Mutating a nanobody against an archaeal eL8/eL30/eS12/Gadd45 domain protein

Target, a ribosomal protein eL8/eL30/eS12/Gadd45 domain-containing protein from Candidatus Bathyarchaeota archaeon: MEATMAEKASLSSRLELLAKTGSFVAGFNEVYRLLLRGKLEGVIYVSSLPKPLLNKLSNAIELSKTPAVVYEGSRVVLGKALNLKHPASVIGILSQGESGILEDIKQNVKQG

Starting binder, a 124-residue nanobody (VHH): QVQLVESGGSLVQPGGSLRLSCAASGRGFSNYIMGWFRQAPGKEREFVAAIILRVDDTNYADSAKGRFTLSRDNTKNTVYLQMNSLKPDDTAVYYCAADKTGYGGTITEENAYWGQGTQVTVSS

Predicted complex (target, then binder):
Amino acid sequence: MEATMAEKASLSSRLELLAKTGSFVAGFNEVYRLLLRGKLEGVIYVSSLPKPLLNKLSNAIELSKTPAVVYEGSRVVLGKALNLKHPASVIGILSQGESGILEDIKQNVKQG
Amino acid sequence: QVQLVESGGSLVQPGGSLRLSCAASGRGFSNYIMGWFRQAPGKEREFVAAIILRVDDTNYADSAKGRFTLSRDNTKNTVYLQMNSLKPDDTAVYYCAADKTGYGGTITEENAYWGQGTQVTVSS
Repeated sequence: MEATMAEKASLSSRLELLAKTGSFVAGFNEVYRLLLRGKLEGVIYVSSLPKPLLNKLSNAIELSKTPAVVYEGSRVVLGKALNLKHPASVIGILSQGESGILEDIKQNVKQG
Repeated sequence: QVQLVESGGSLVQPGGSLRLSCAASGRGFSNYIMGWFRQAPGKEREFVAAIILRVDDTNYADSAKGRFTLSRDNTKNTVYLQMNSLKPDDTAVYYCAADKTGYGGTITEENAYWGQGTQVTVSS
């Protein structure tokens, strides 16, 4: 059974629901600190994150075994999707609310 | 939706102590990031301290570190700010705020719920 384009593009819809019904933190330093303490349920980060920050973030994600997804849009578009008044490069999910985003992230972390 | 009621603001002498309370009503207390802000006459509102209730993580402004301590009582849906070694510069209206979104160790203020504030005055 093949998913439609609308079903595969649902990350934007998940972000809207996360903003309305969930709770999260934004910003590399805050997310990194909470990751090292194992306090996050998931992480979202932009593909344009500078390599040194990406390396640190990836290591913390692996050590904490936290689900993570790459956002292919810009930090400006991610910030807007989450109803922030500023750009956001890294998001740490505290509670997904009704978004269903953690299930989508976990499917993308699956490994063969 | 949450409603916030601050209490505990008072007149104290320099060097004194004061404990502010912020009682939250409504559902989902533990899902909030709660913070204290203050505004002195003629100045912009500034961050004092915040706690991410779900994970019990606290952050303090430099002006508060070492003198102010956040704590919480989940059974009363209340956050406390213990203020010690008070100085005249701490004189301000102190506001409690709540939001489900954090940034830079504090809250994002756009959709935050705010209390009405409690006056703290430190003078000889």

The site centred on the target's strand from Ser23 to Ala26, which paired backbone to backbone with the binder's CDR3. CDR3 also reached target Lys85 and His86, while CDR2 lay against target Arg33, Leu34, Lys39, Glu41 and Leu94. Numbering is sequential along each chain and follows no antibody scheme. All structures and binding changes were computed, and none was checked experimentally.

1. V55I increased predicted affinity and became the running best. In CDR2, Val55 had touched target Lys39 and Leu94, with a backbone hydrogen bond to Lys39. Isoleucine gave up that bond and the Leu94 contact but packed against target Leu34 and Lys39. Its extra carbon probably fitted this nonpolar patch better.

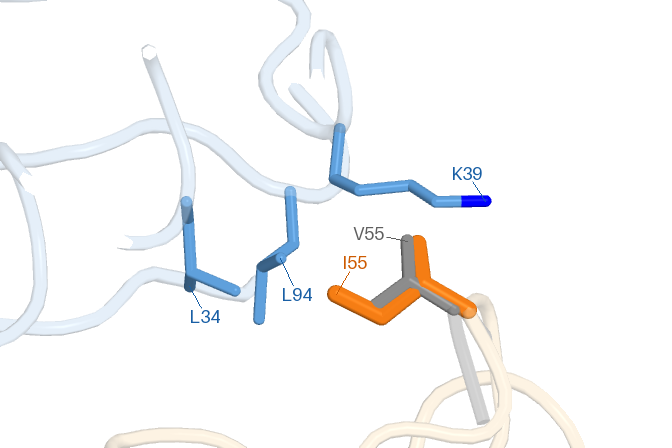
V55I near target Leu34, Lys39 and Leu94, with the old side chain gray, the new one orange and target residues blue. These views use one predicted model apiece and draw its polar contacts as dashes; the discussion ignores those that don't recur across predictions.

2. T101G lowered predicted affinity sharply. In CDR3, Thr101 had rested against target Phe24, whereas glycine offered it only a backbone hydrogen bond. Some contacts formed elsewhere, but binder Arg54 lost its bonds to target Glu41 and Leu94. Removing the side chain may have both uncovered Phe24 and loosened the loop.

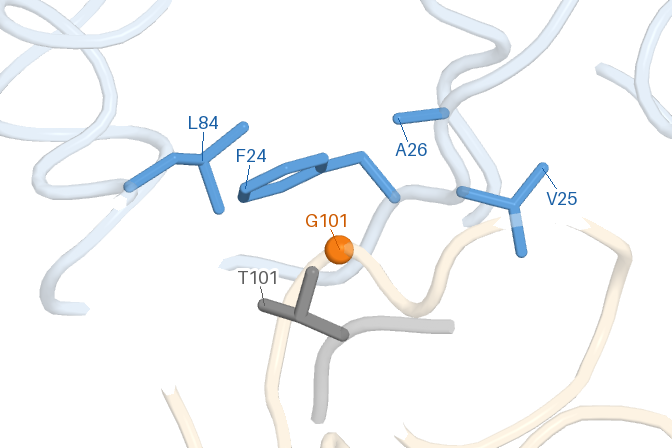
T101G with target Phe24, Val25, Ala26 and Leu84.

3. N31K+G105R greatly reduced predicted binding. Asn31 in CDR1 had only grazed target Ser23 and Ser95, as Gly105 in CDR3 had grazed target Glu30. The variant could not be placed reliably on the target, so neither new contacts nor each mutation's share of the loss could be established.

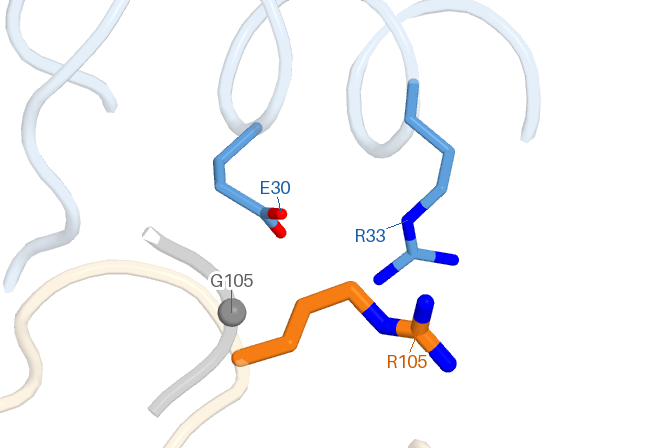
G105R with target Glu30 and Arg33.

4. With G105P, predicted affinity was far lower. No dependable complex emerged, and glycine's faint contact with target Glu30 could not explain the drop. Proline restricts the backbone and may have prevented a bend that CDR3 needed.

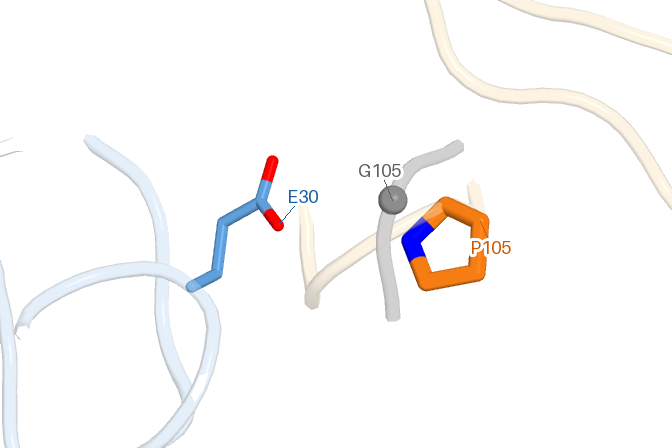
G105P beside target Glu30.

5. Y103H was predicted to diminish binding. Tyr103 in CDR3 had packed against target Ala26 and His86, and histidine exchanged both contacts for a hydrogen bond to the Ala26 backbone. The larger ring's packing was apparently worth more.

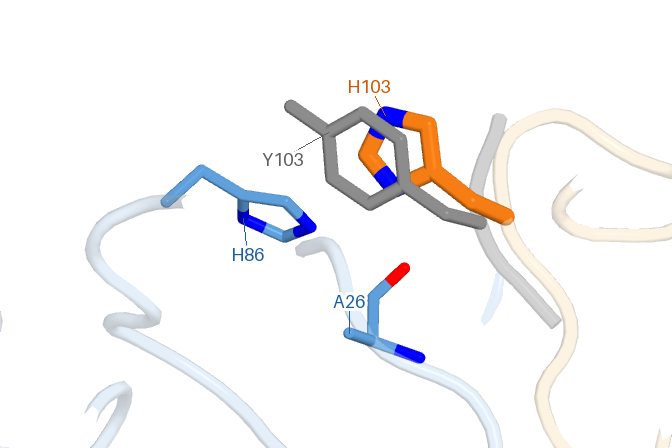
Y103H with target Ala26 and His86.

6. N111D decreased predicted affinity. Asn111 in CDR3 had hardly reached target Asn83, while aspartate formed a salt bridge with target Lys85. Binder Asn31 also gained contacts, but Ile52 lost its packing against target Leu94, and binder Arg54 lost its bonds to target Glu41 and Leu94. The new charge pair may have shifted the nanobody at CDR2's expense.

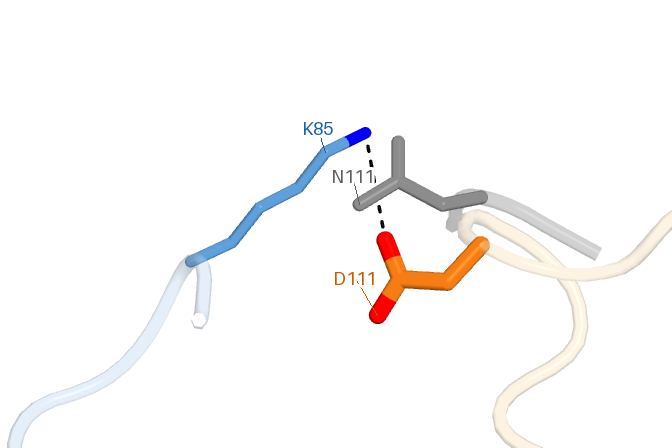
N111D beside target Lys85, with the old binder laid onto the new pose.

7. G105Y cut predicted affinity steeply. Glycine had merely brushed target Glu30, and tyrosine left the binding geometry uncertain. Taken with the proline result, this suggested that the position needed glycine's small size or backbone freedom.

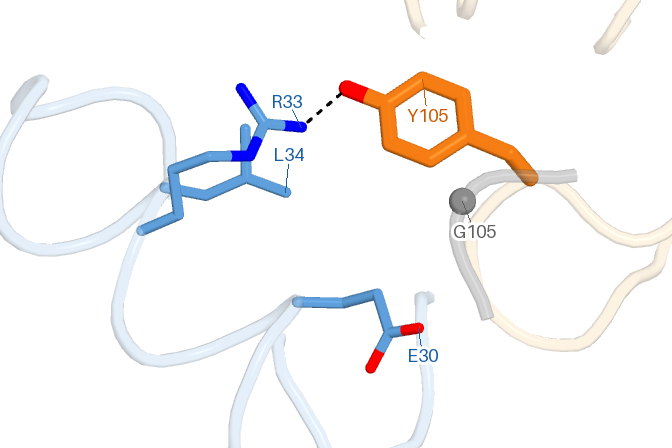
G105Y with target Glu30, Arg33 and Leu34.

8. After Y103G, predicted binding was much reduced. The ring that had covered target Ala26 and His86 was gone, and no reliable pose remained. As with histidine, the loss pointed to tyrosine as an anchor for CDR3.

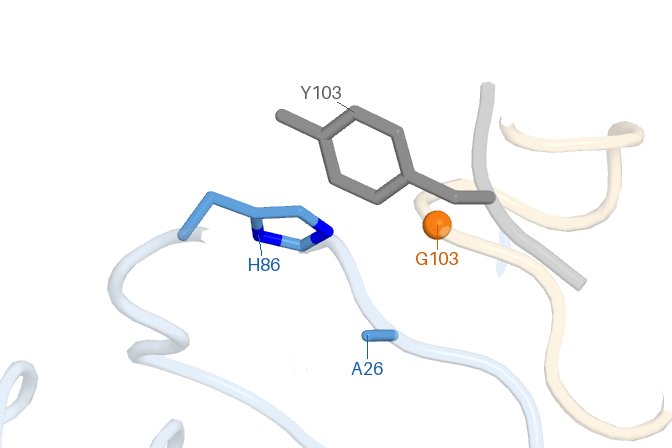
Y103G with target Ala26 and His86.

9. G102Y gave lower predicted affinity. Tyrosine kept this CDR3 glycine's backbone hydrogen bonds with target Phe24 and Ala26 and added packing against target Val25 and Glu30. The contacts did not explain the decrease, though a side chain here might have strained the paired strands.

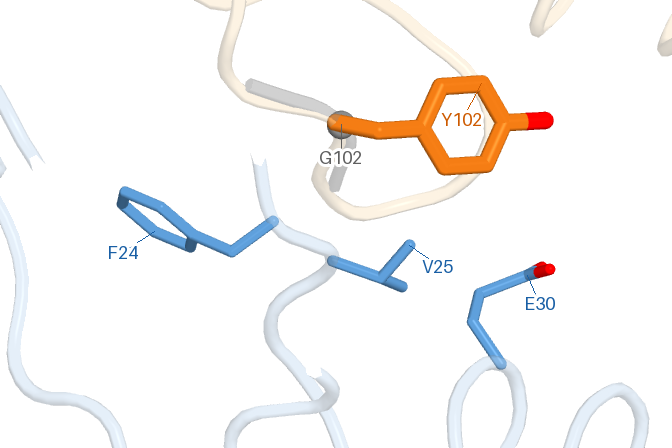
G102Y with target Phe24, Val25 and Glu30.

10. K100R+T101A improved predicted binding, and both mutations joined V55I in the running best. In CDR3, Lys100 had lain against target Ser23. Arginine instead packed against target Lys20 and Thr21 and hydrogen-bonded to their backbones and that of Gly22, as suits a side chain with several donors. Its backbone bond with target Phe24 persisted, and Ala101 still touched that residue. Binder Arg54 lost its salt bridge with target Glu41. Neither mutation could be credited alone.

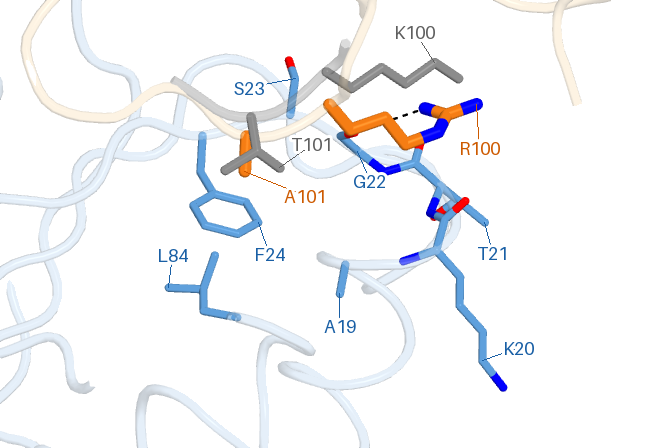
K100R+T101A with target Ala19 through Phe24 and Leu84.

11. R100K+G102K was predicted to diminish binding severely. Both original residues had bonded to the target's backbone, but the variant yielded no trustworthy complex to compare. Lysine had been tolerated at position 100 earlier, making the loss of Gly102 the likelier cause, although it was not isolated.

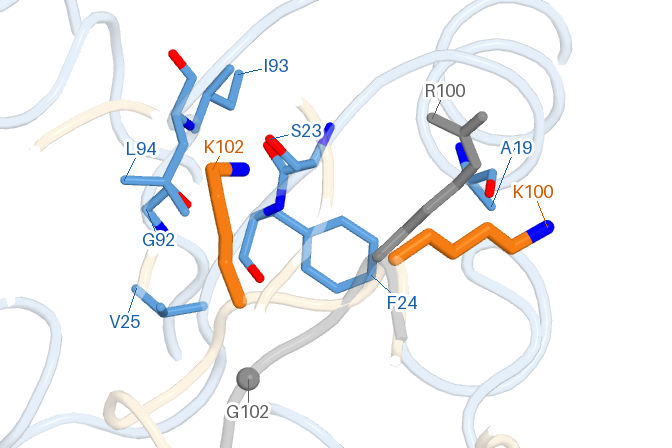
R100K+G102K laid onto the earlier design's pose, near target Ser23, Phe24, Val25 and Leu94.

12. E110Y raised predicted affinity and was carried into the running best. Glu110 in CDR3 had packed against target Lys85 without forming a salt bridge. Tyrosine spread across target Leu84, Lys85 and His86, hydrogen-bonding to His86 and the Lys85 backbone. A broad ring with a polar tip seemed to suit this loop. Among other shifts, binder Arg54 regained its salt bridge with target Glu41.

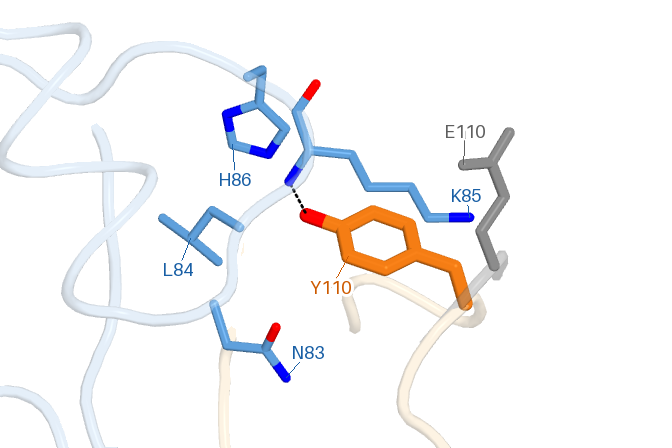
E110Y with target Asn83, Leu84, Lys85 and His86.

13. R100W reduced predicted binding. Tryptophan kept the backbone bond with target Phe24 and lay against Ser23 and Phe24, but lost arginine's hydrogen bonds to target Lys20, Thr21 and Gly22. Either those losses or the rigid ring's bulk could have been responsible, and this variant alone could not distinguish them.

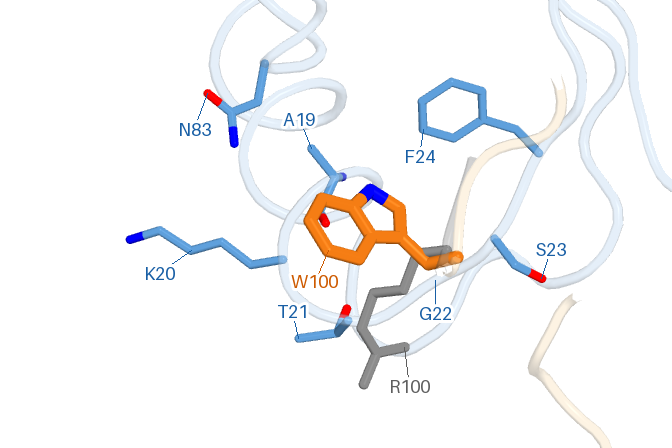
R100W with target Ala19 through Phe24 and Asn83.

14. For G102L+N111L, predicted affinity was much lower. Leu102 preserved the strand pairing and touched target Val25, while Leu111 lost the hydrogen bond that Asn111 by then made to the target's Asn83 backbone. Despite gains elsewhere, binder Asn31 lost its bonds to target Ser23 and Ser95. Crowding at 102 and the missing polar group at 111 may both have contributed.

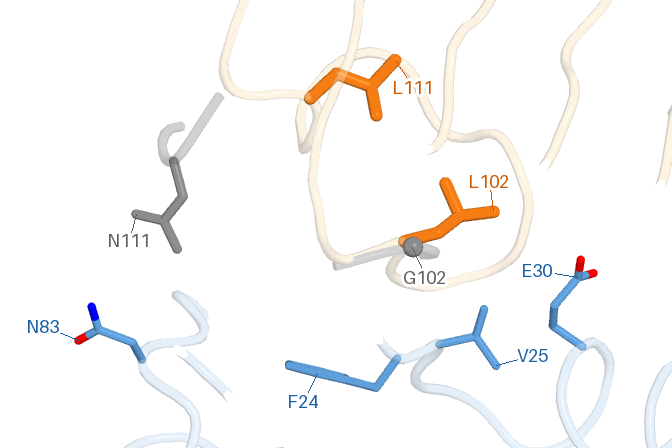
G102L+N111L with target Phe24, Val25, Glu30 and Asn83.

15. A101L+G105L brought a large decrease in predicted affinity. Ala101 had sat against target Phe24 and Gly105 near target Glu30, but the new arrangement was too uncertain to interpret. Earlier variants suggested that replacing Gly105 could suffice, leaving the effect of Leu101 unknown.

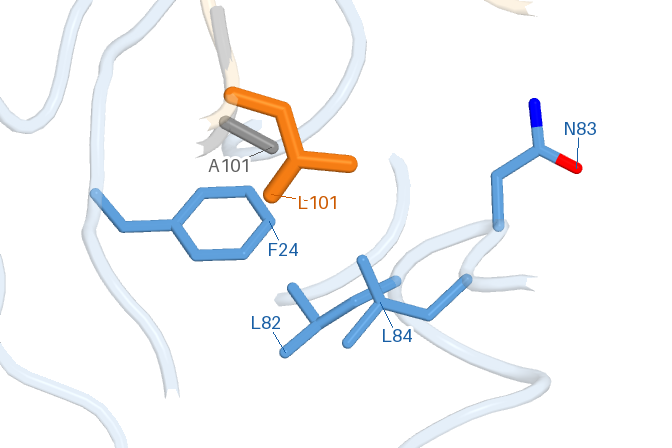
A101L with target Phe24, Leu82, Asn83 and Leu84.

16. R100T left predicted binding essentially unchanged, and the running best stood. Threonine touched target Ser23 and kept the backbone bond with Phe24, while giving up arginine's bonds to target Lys20, Thr21 and Gly22. Those bonds therefore seemed dispensable, making bulk the likelier problem with tryptophan.

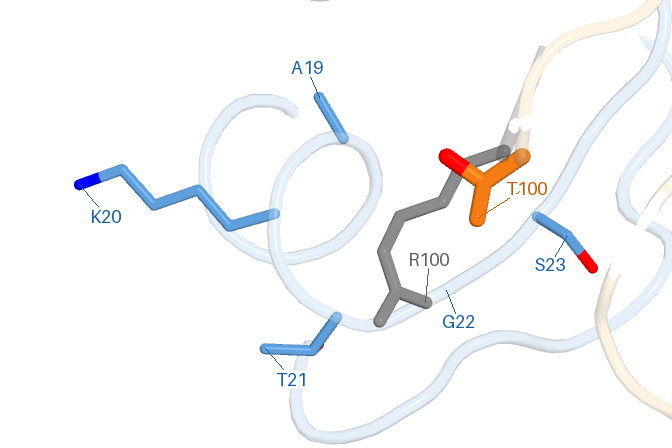
R100T with target Ala19 through Ser23.

The best design overall carried V55I+K100R+T101A+E110Y, with a confidently modelled interface and far higher predicted affinity than the start.

Final binder: QVQLVESGGSLVQPGGSLRLSCAASGRGFSNYIMGWFRQAPGKEREFVAAIILRIDDTNYADSAKGRFTLSRDNTKNTVYLQMNSLKPDDTAVYYCAADRAGYGGTITEYNAYWGQGTQVTVSS

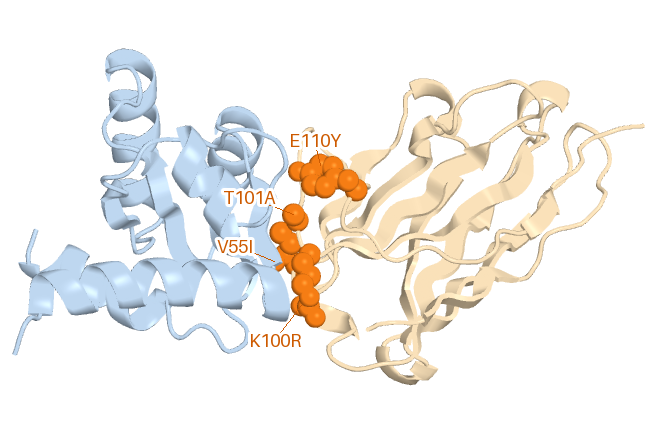
The whole final complex, with the target pale blue, the binder pale orange and side chains that differ from the start as orange spheres.

The predictions favored a binder whose CDR3 paired its backbone with target Phe24 and Ala26, using arginine or threonine at 100, a small side chain such as alanine at 101, and glycine at 102. They favored tyrosines at 103 and 110 to cover target Ala26 and the Leu84 to His86 loop, along with glycine at 105 and asparagine at 111. In CDR2, isoleucine was preferred to valine at 55. Binder Ile52, Arg54 and Asp57, never mutated, supplied packing against target Leu94 and salt bridges with target Glu41 and Arg33, respectively.

The predictions argued against replacing binder Gly102 or Gly105, shrinking Tyr103, or introducing tryptophan at 100, glycine at 101 or aspartate at 111. Extra contacts did not by themselves raise predicted affinity, and appeared to help only where the shape of CDR3 and the placement of CDR2 were preserved.